# Fitting a minibinder to a TumE family protein

The surface this binder covers is a stretch of β-strands and adjoining loops, mixing aromatic and charged side chains. It belongs to a toxin-antitoxin system TumE family protein from Thermodesulfobacteriales.

Target sequence: MFYKLVKQFESIIKEYKIKDYVKFGTAQKLIAEIKFIDDSVLYIKEYIFTDGRRKYAFHWQNKKGQMIIRWDNSPHHSYLKTFPHHKHLGGEIQESKEIYLPEIFNFIYKRISNLKNGAET

Starting binder, a helical design of 85 residues: QPKSLEKLFPLEFGYKLSPKQRSYVEKLASIAAGEKDDADGDDGGEDKVEKAFAKLKTDAEKLAYLFREFPKVAKQLAEAIRAEQ

The predicted pose of the binder on its target:
Amino acid sequence: MFYKLVKQFESIIKEYKIKDYVKFGTAQKLIAEIKFIDDSVLYIKEYIFTDGRRKYAFHWQNKKGQMIIRWDNSPHHSYLKTFPHHKHLGGEIQESKEIYLPEIFNFIYKRISNLKNGAET
Amino acid sequence: QPKSLEKLFPLEFGYKLSPKQRSYVEKLASIAAGEKDDADGDDGGEDKVEKAFAKLKTDAEKLAYLFREFPKVAKQLAEAIRAEQ
């Protein structure tokens, strides 16, 4: 799946690095980084453990290293209706459904494409 | 109660895994190390597990570590090995 997403969104990707990728049956681990054409970076951590639990953190930052948005499911925000899933945006913790890499790539694609398309007639 | 990995593979001195079984142990340990990592941060829990695992010299020690620290993984490993036989 990861390589298919990189190919699908290659028009906005400058480079990427797979730091670690392990698969055993349904269990897996992906640690990766993607640099986009606007020099923003997405840091990817995604685990599926042997018992089927999923743990993820998707951290998108601008070229200055400032967080744009982060999605994760760390169990620190039990007051949210979407617990444990949440996002960090604008210095706040907000509700987020459980989210997957295709949705993350599409979100970033729309954001980057809208900035480029702002000069259209 | 399901048999433990210890009952299937005695952790005696000299026990050895096949190359394929050793690969299973290494893959499962690498994935399981993520349970010790903080999803928000950089506490280094995963790195500590990987370093500790790398210092183990025998297959018996690696199996004992995996069974003790990650018992759910030990069950998955036993099932994979049994399916090979």
């Amino acid at each position: 799946m990861f390589y298919k997403l990189v190919k699908q969104f290659e028009s906005i990707i400058k480079e990427y690095k797979i730091k670690d990728y392990v698969k055993f049956g349904t269990a897996q681990k992906l640690i990766a980084e993607i640099k986009f054409i606007d020099d923003s970076v997405l840091y990817i951590k995604e685990y599926i453990f042997t018992d089927g639990r999923r743990k993820y953190a998707f951290h998108w930052q601008n070229k200055k290293g400032q967080m744009i948005i982060r999605w994760d499911n760390s169990p620190h925000h039990s007051y949210l209706k979407t617990f444990p899933h949440h996002k960090h945006l604008g210095g706040e913790i907000q509700e987020s459904k459980e989210i997957y890499l295709p949705e993350i790539f599409n979100f970033i694609y729309k954001r980057i494409s809208n900035l480029k398309n702002g000069a259209e007639t | 109660q399901p048999k433990s990995l210890e009952k299937l593979f005695p952790l005696e001195f000299g026990y050895k895994l096949s190359p394929k079984q050793r690969s299973y142990v290494e893959k499962l340990a690498s994935i399981a190390a993520g349970e010790k990592d903080d999803a928000d941060g950089d506490d280094g829990g995963e790195d500590k597990v990987e370093k500790a695992f790398a210092k183990l010299k025998t297959d018996a020690e690696k199996l004992a570590y995996l069974f003790r620290e990650f018992p759910k993984v030990a069950k998955q490993l036993a099932e994979a090995i049994r399916a090979e036989q």

Every structure and outcome here is computed rather than measured. Each trial makes replacements in the parent, the best design so far, and is compared with it.

## Trial 1

Do Y24W, A39G and E46V weaken or strengthen the binder's grip? They strengthen it in the prediction, and this design becomes the parent.

In helix 2, W24 offers a larger ring to target F24. In the following loop, A39 only grazes target S74, whereas flexible G39 makes a backbone hydrogen bond to target R70. In helix 3, V46 gives up the salt bridge to target K29 and hydrogen bond to target Y47. No replacement can be credited alone.

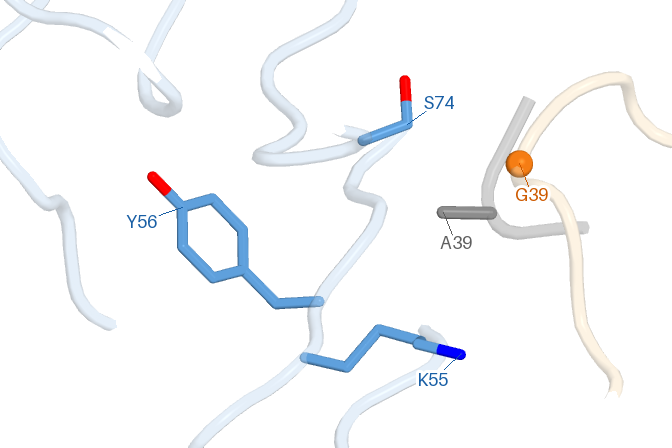
A39G beside target K55, Y56 and S74, with the old side chain gray, the new orange and target residues blue. Only one of the repeated predictions is pictured each time, with dashes for its possible hydrogen bonds; a bond that most other predictions lack is treated as absent in the text.

## Trial 2

Is binding lost with G34L, D37E and D38L? Yes, predicted binding declines sharply, leaving no reliable placement.

In the parent, the backbones of G34 and D37 hydrogen-bond to target K55, and that of D38 to target H76. D37 also pairs with target K45. Leucine in place of tiny glycine may crowd this close approach at the end of helix 2.

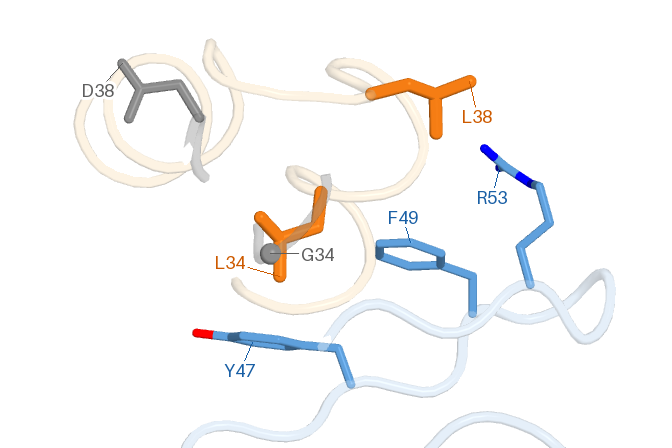
G34L and D38L with target Y47, F49 and R53.

## Trial 3

How do L28R, E35H and D38P affect binding? Very unfavourably: predicted binding suffers, and the binder's position becomes uncertain.

Arginine puts a charge where L28 meets the ring of target F24. Histidine removes the acid with which E35, lying against target F49, pairs with target R53. Proline constrains the loop. Any could contribute.

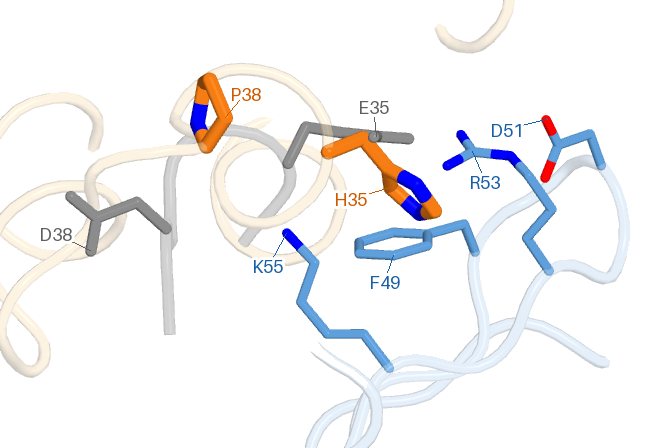
E35H and D38P, overlaid on the parent's pose, with target F49, D51, R53 and K55.

## Trial 4

Do G39K and V73D loosen or tighten the grip? They tighten it in the model, and both carry forward.

In helix 5, V73 hardly reaches target T50, but D73 rests against it and makes a hydrogen bond, as suits a hydroxyl-bearing neighbour. This may outweigh the change at K39, which loses the backbone bond to target R70 and only brushes target H76.

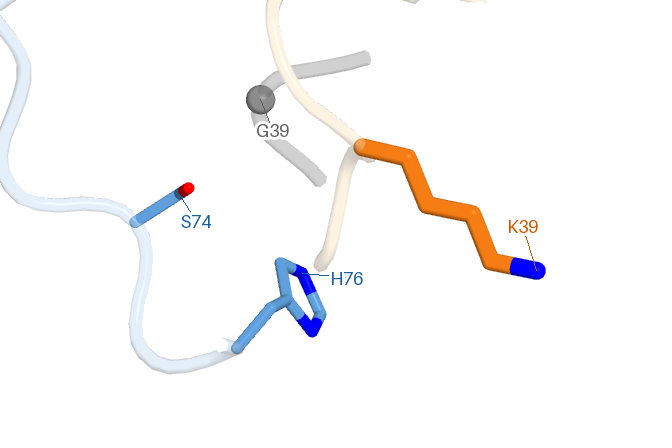
G39K with target S74 and H76.

## Trial 5

Is binding lost with D40N, E50L and L77F? Yes, predicted binding declines, so the parent stays.

Loop residue D40 hydrogen-bonds to target S74, H77 and H88, while neutral N40 keeps no lasting contact. In helix 3, L50 cannot form the salt bridge that E50 makes with target K29. F77, like leucine, meets target F24, so the polar losses seem the likelier cause.

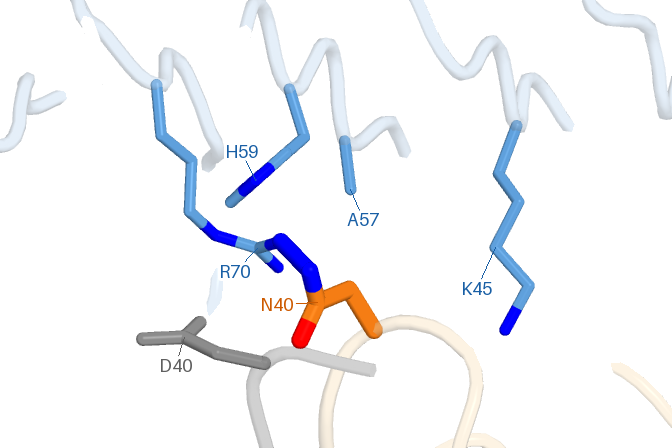
D40N with target K45, A57, H59 and R70, the parent overlaid on the new pose.

## Trial 6

What do I31V, D40A and D43E do to binding? They are strongly unfavourable: predicted binding falls far below the parent's.

The shorter V31 still sits against target V22, A27 and Q28 but loses target K23. A40 has no group to maintain aspartate's side-chain hydrogen bonds. E43 keeps the charge of D43 yet loses its salt bridge to target K45, suggesting that length matters too.

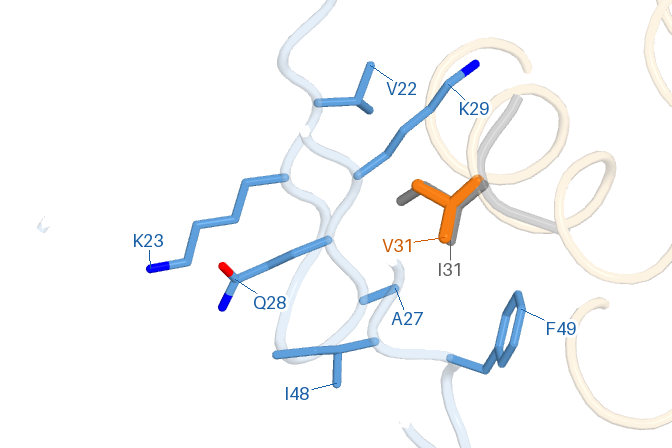
I31V with target V22, K23, A27, Q28, K29, I48 and F49.

## Trial 7

Do K36F and K39G weaken or strengthen the grip? They weaken it in the prediction, and are dropped.

F36, ending helix 2, loses lysine's backbone bond to target K55 and finds nothing substantial to pack against. G39 regains its bond to target R70, but binder E50 parts from target K29. The unpartnered ring and lost pairing may explain the decline.

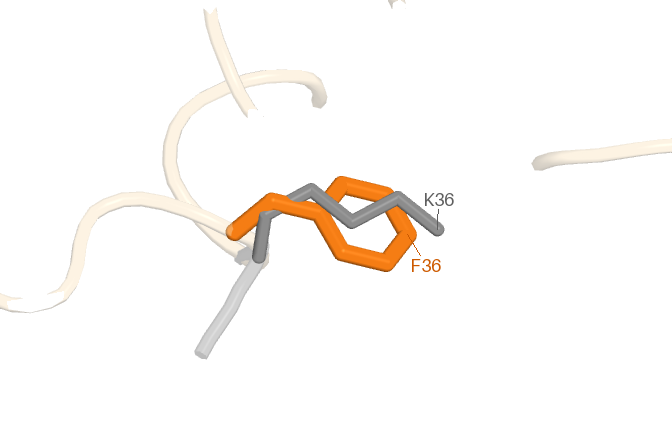
K36F, with no target residue close enough to draw.

## Trial 8

Is binding lost with K36E, D37S and E50I? Yes, modelled binding declines.

E36 loses the backbone bond to target K55, while S37 gains such a bond in place of aspartate's link to target H76. I50 abandons target K29. As in trial 5, a hydrophobic side chain seems a poor substitute for the acid facing this lysine.

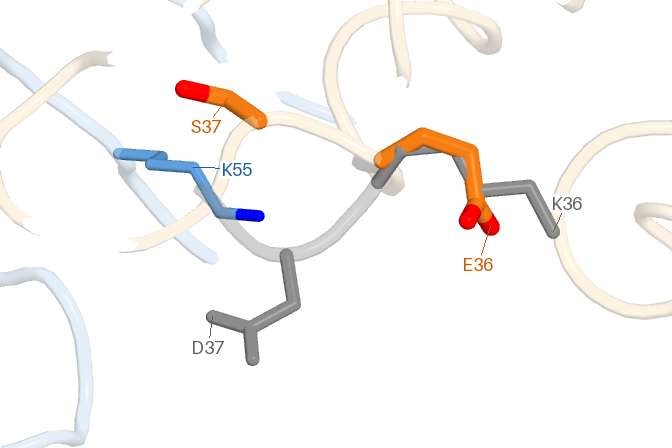
D37S and K36E with target K55, the parent overlaid on the new pose.

## Trial 9

What is the effect of L28V and E35M? Very unfavourable: predicted binding suffers, and no dependable arrangement emerges.

Valine is shorter than leucine and less suited to a helix, so it may disturb the packing against target F24. Methionine cannot pair with target R53 as E35 does. These positions also change together in trial 3, leaving their effects entangled.

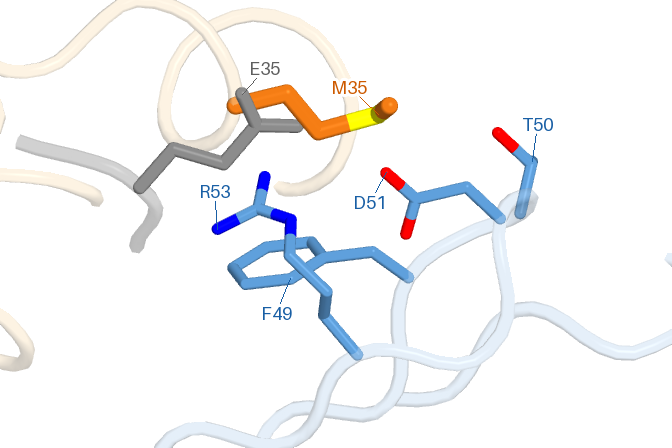
E35M with target F49, T50, D51 and R53.

## Trial 10

Do L5A, D37F and K39G loosen or tighten the grip? They tighten it in the model, giving a new parent.

D37 hydrogen-bonds to target H76, whereas F37 nestles among target K45, Y47, K55, Y56 and A57, with a backbone bond to K55. Tyrosine rings and the hydrocarbon stems of lysines make good neighbours for phenylalanine. G39 recovers target R70, though binder D73 loses its hydrogen bond to target T50. Position 5, in helix 1, stays off the interface. The new packing probably drives the gain, but is not tested alone.

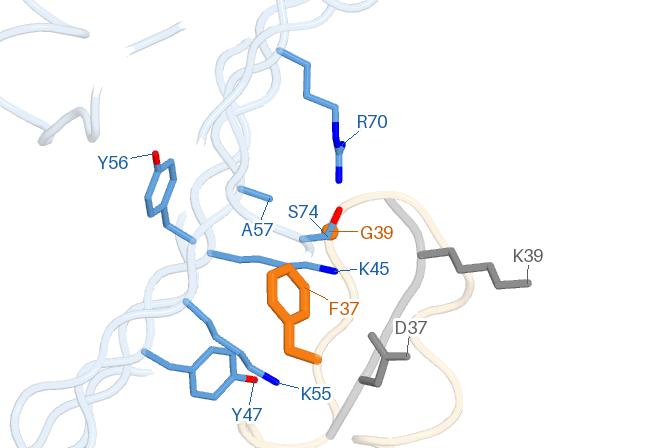
D37F and K39G with target K45, Y47, K55, Y56, A57, R70 and S74, the parent overlaid on the new pose.

## Trial 11

Is binding lost with E12N and K16E? No, predicted binding is essentially preserved, and the parent stays.

Neither loop position holds onto the target before or after, which probably explains why changing their charges matters so little.

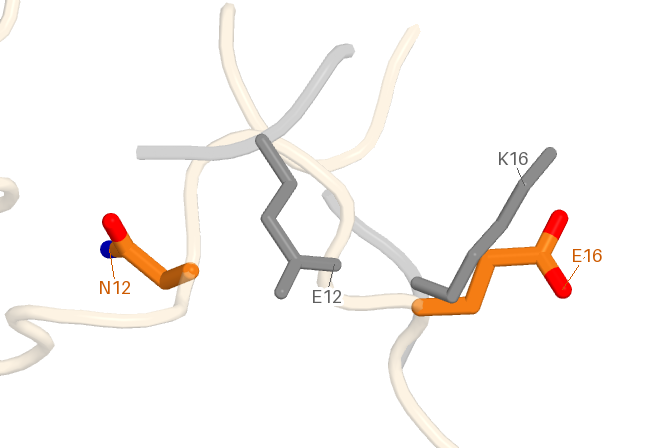
E12N and K16E, the parent overlaid on the new pose, with no target residue close enough to draw.

## Trial 12

How do S30F, F37Y and D40S affect binding? Very unfavourably: predicted binding collapses, with no trustworthy placement.

In helix 2, little S30 fits against target V22 and hydrogen-bonds to target K29; phenylalanine may be too bulky there. Y37 adds a hydroxyl that the pocket may not accommodate, and S40 removes the acid bonded to target S74. The cause remains unresolved.

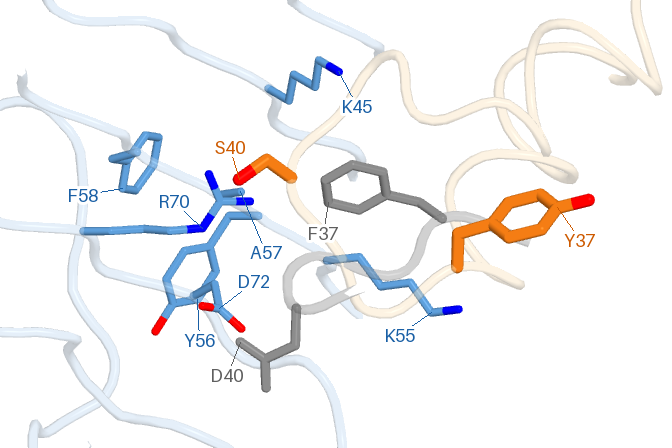
F37Y and D40S, overlaid on the parent's pose, with target K45, K55, Y56, A57, F58, R70 and D72.

## Trial 13

Do F37N and L77V weaken or strengthen the grip? They weaken it in the prediction.

N37 keeps the backbone bond to target K55 but loses the ring's packing. In helix 5, V77 sits against target F24, which L77 only skims in this parent. The vacated pocket is therefore the likelier cost.

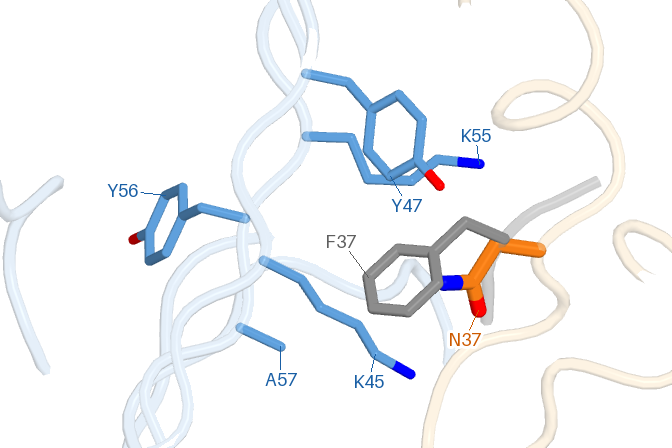
F37N with target K45, Y47, K55, Y56 and A57.

## Trial 14

Is binding lost with W24N and F37D? Yes, computed binding declines.

N24 still meets target F24, though with a small polar side chain. D37 forms a salt bridge with target K45 and keeps the backbone bond to target K55. That charge pairing apparently cannot repay the lost aromatic packing.

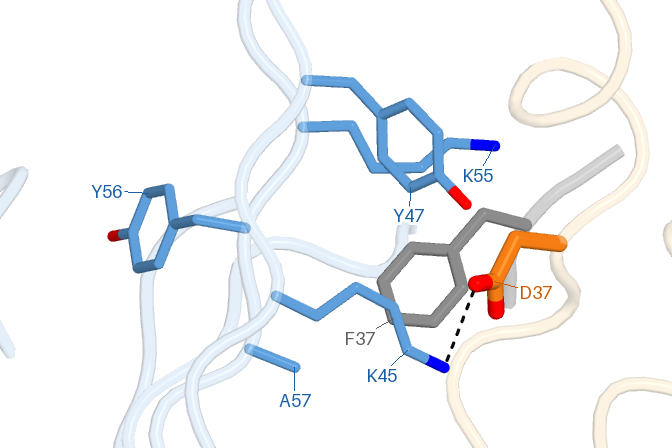
F37D with target K45, Y47, K55, Y56 and A57.

## Trial 15

What do E35M, F37E and D73V do to binding? They are unfavourable: predicted binding suffers.

M35 stays against target F49 but loses the links to target R53 and K55. E37 leaves the pocket and just grazes target P75, while position 73 remains marginal beside target T50. A pose survives with M35 here, hinting that L28V contributes to the collapse in trial 9, although the parents differ.

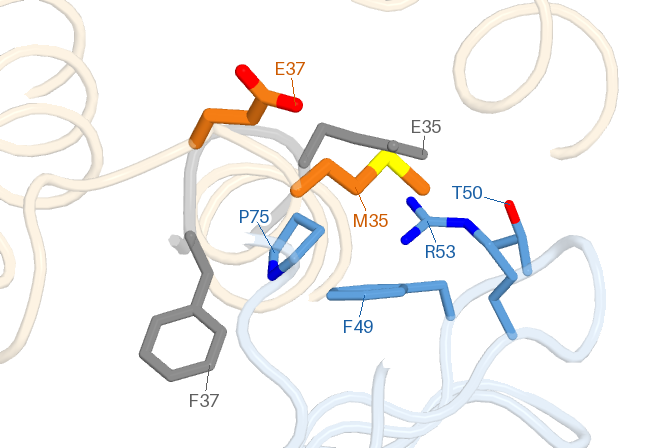
F37E and E35M with target F49, T50, R53 and P75, the parent overlaid on the new pose.

## Trial 16

Do W24Q and F37I loosen or tighten the grip? They loosen it in the model.

Q24 still contacts target F24. I37 keeps the backbone bond to target K55 but packs only against target Y47. Hydrophobicity alone seems insufficient without a broad, flat ring, though losing tryptophan may also count.

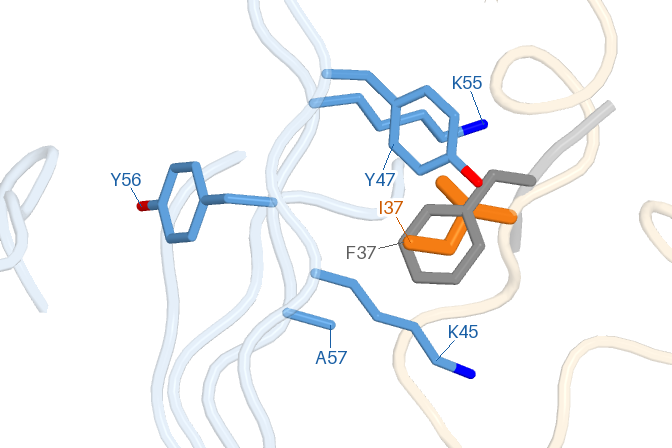
F37I with target K45, Y47, K55, Y56 and A57.

## Trial 17

Is binding lost with F37D, K72E and D73V? Yes, predicted binding declines.

D37 again trades ring packing for a salt bridge with target K45. In helix 5, E72 loses lysine's faint contact with target T50 and D51, and V73 scarcely reaches T50. Since these helix contacts are already marginal, losing F37 probably matters most.

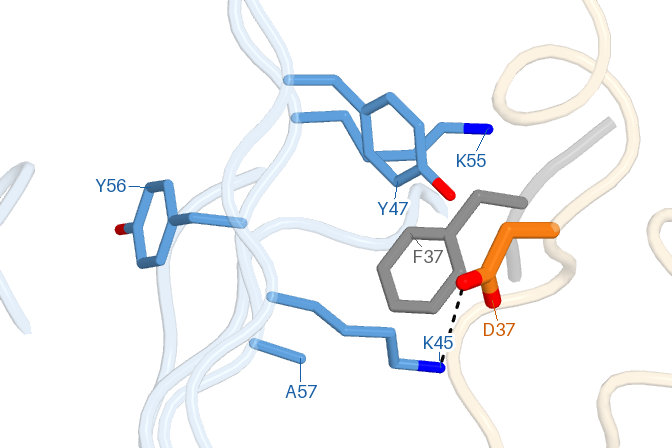
F37D with target K45, Y47, K55, Y56 and A57.

## The resulting design

The best design comes from trial 10 and carries L5A, Y24W, D37F, A39G, E46V and V73D. It is predicted to bind far better than the start, with a confidently modelled interface.

Final sequence: QPKSAEKLFPLEFGYKLSPKQRSWVEKLASIAAGEKFDGDGDDGGVDKVEKAFAKLKTDAEKLAYLFREFPKDAKQLAEAIRAEQ

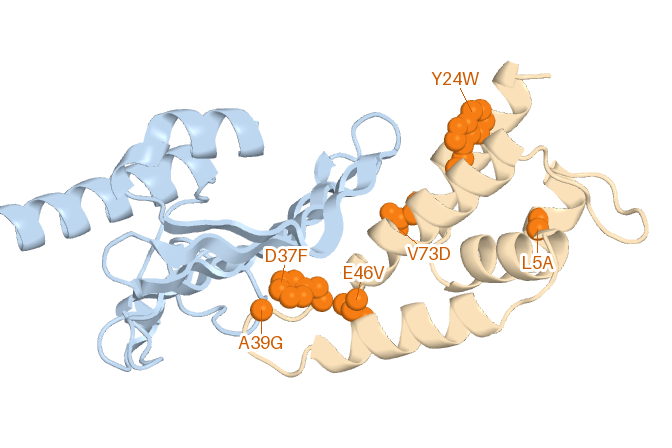
The final complex, with the target pale blue, the binder pale orange and side chains differing from the start as orange spheres.

## What this target wants

The predictions favour phenylalanine at binder position 37, filling the pocket of target K45, Y47, K55, Y56 and A57. Along helix 2, they favour hydrophobic W24 and L28 near target F24, I31 against target V22, K23, A27 and Q28, and a small, polar S30 beside target K29.

Around this packing, they favour well-placed acids: binder E35 for target R53, D43 for target K45, E50 for target K29, D38 for target H76 and D40 for target S74. The backbone of binder G39 reaches target R70, although glycine is not shown to be essential, and binder Q76 rests on target F24 and T50.

The predictions discourage removing the ring at binder position 37, adding bulk at 30 or 34, shortening 28 or 31, and neutralising 35, 40 or 50. Because every trial combines replacements, each preference remains an inference.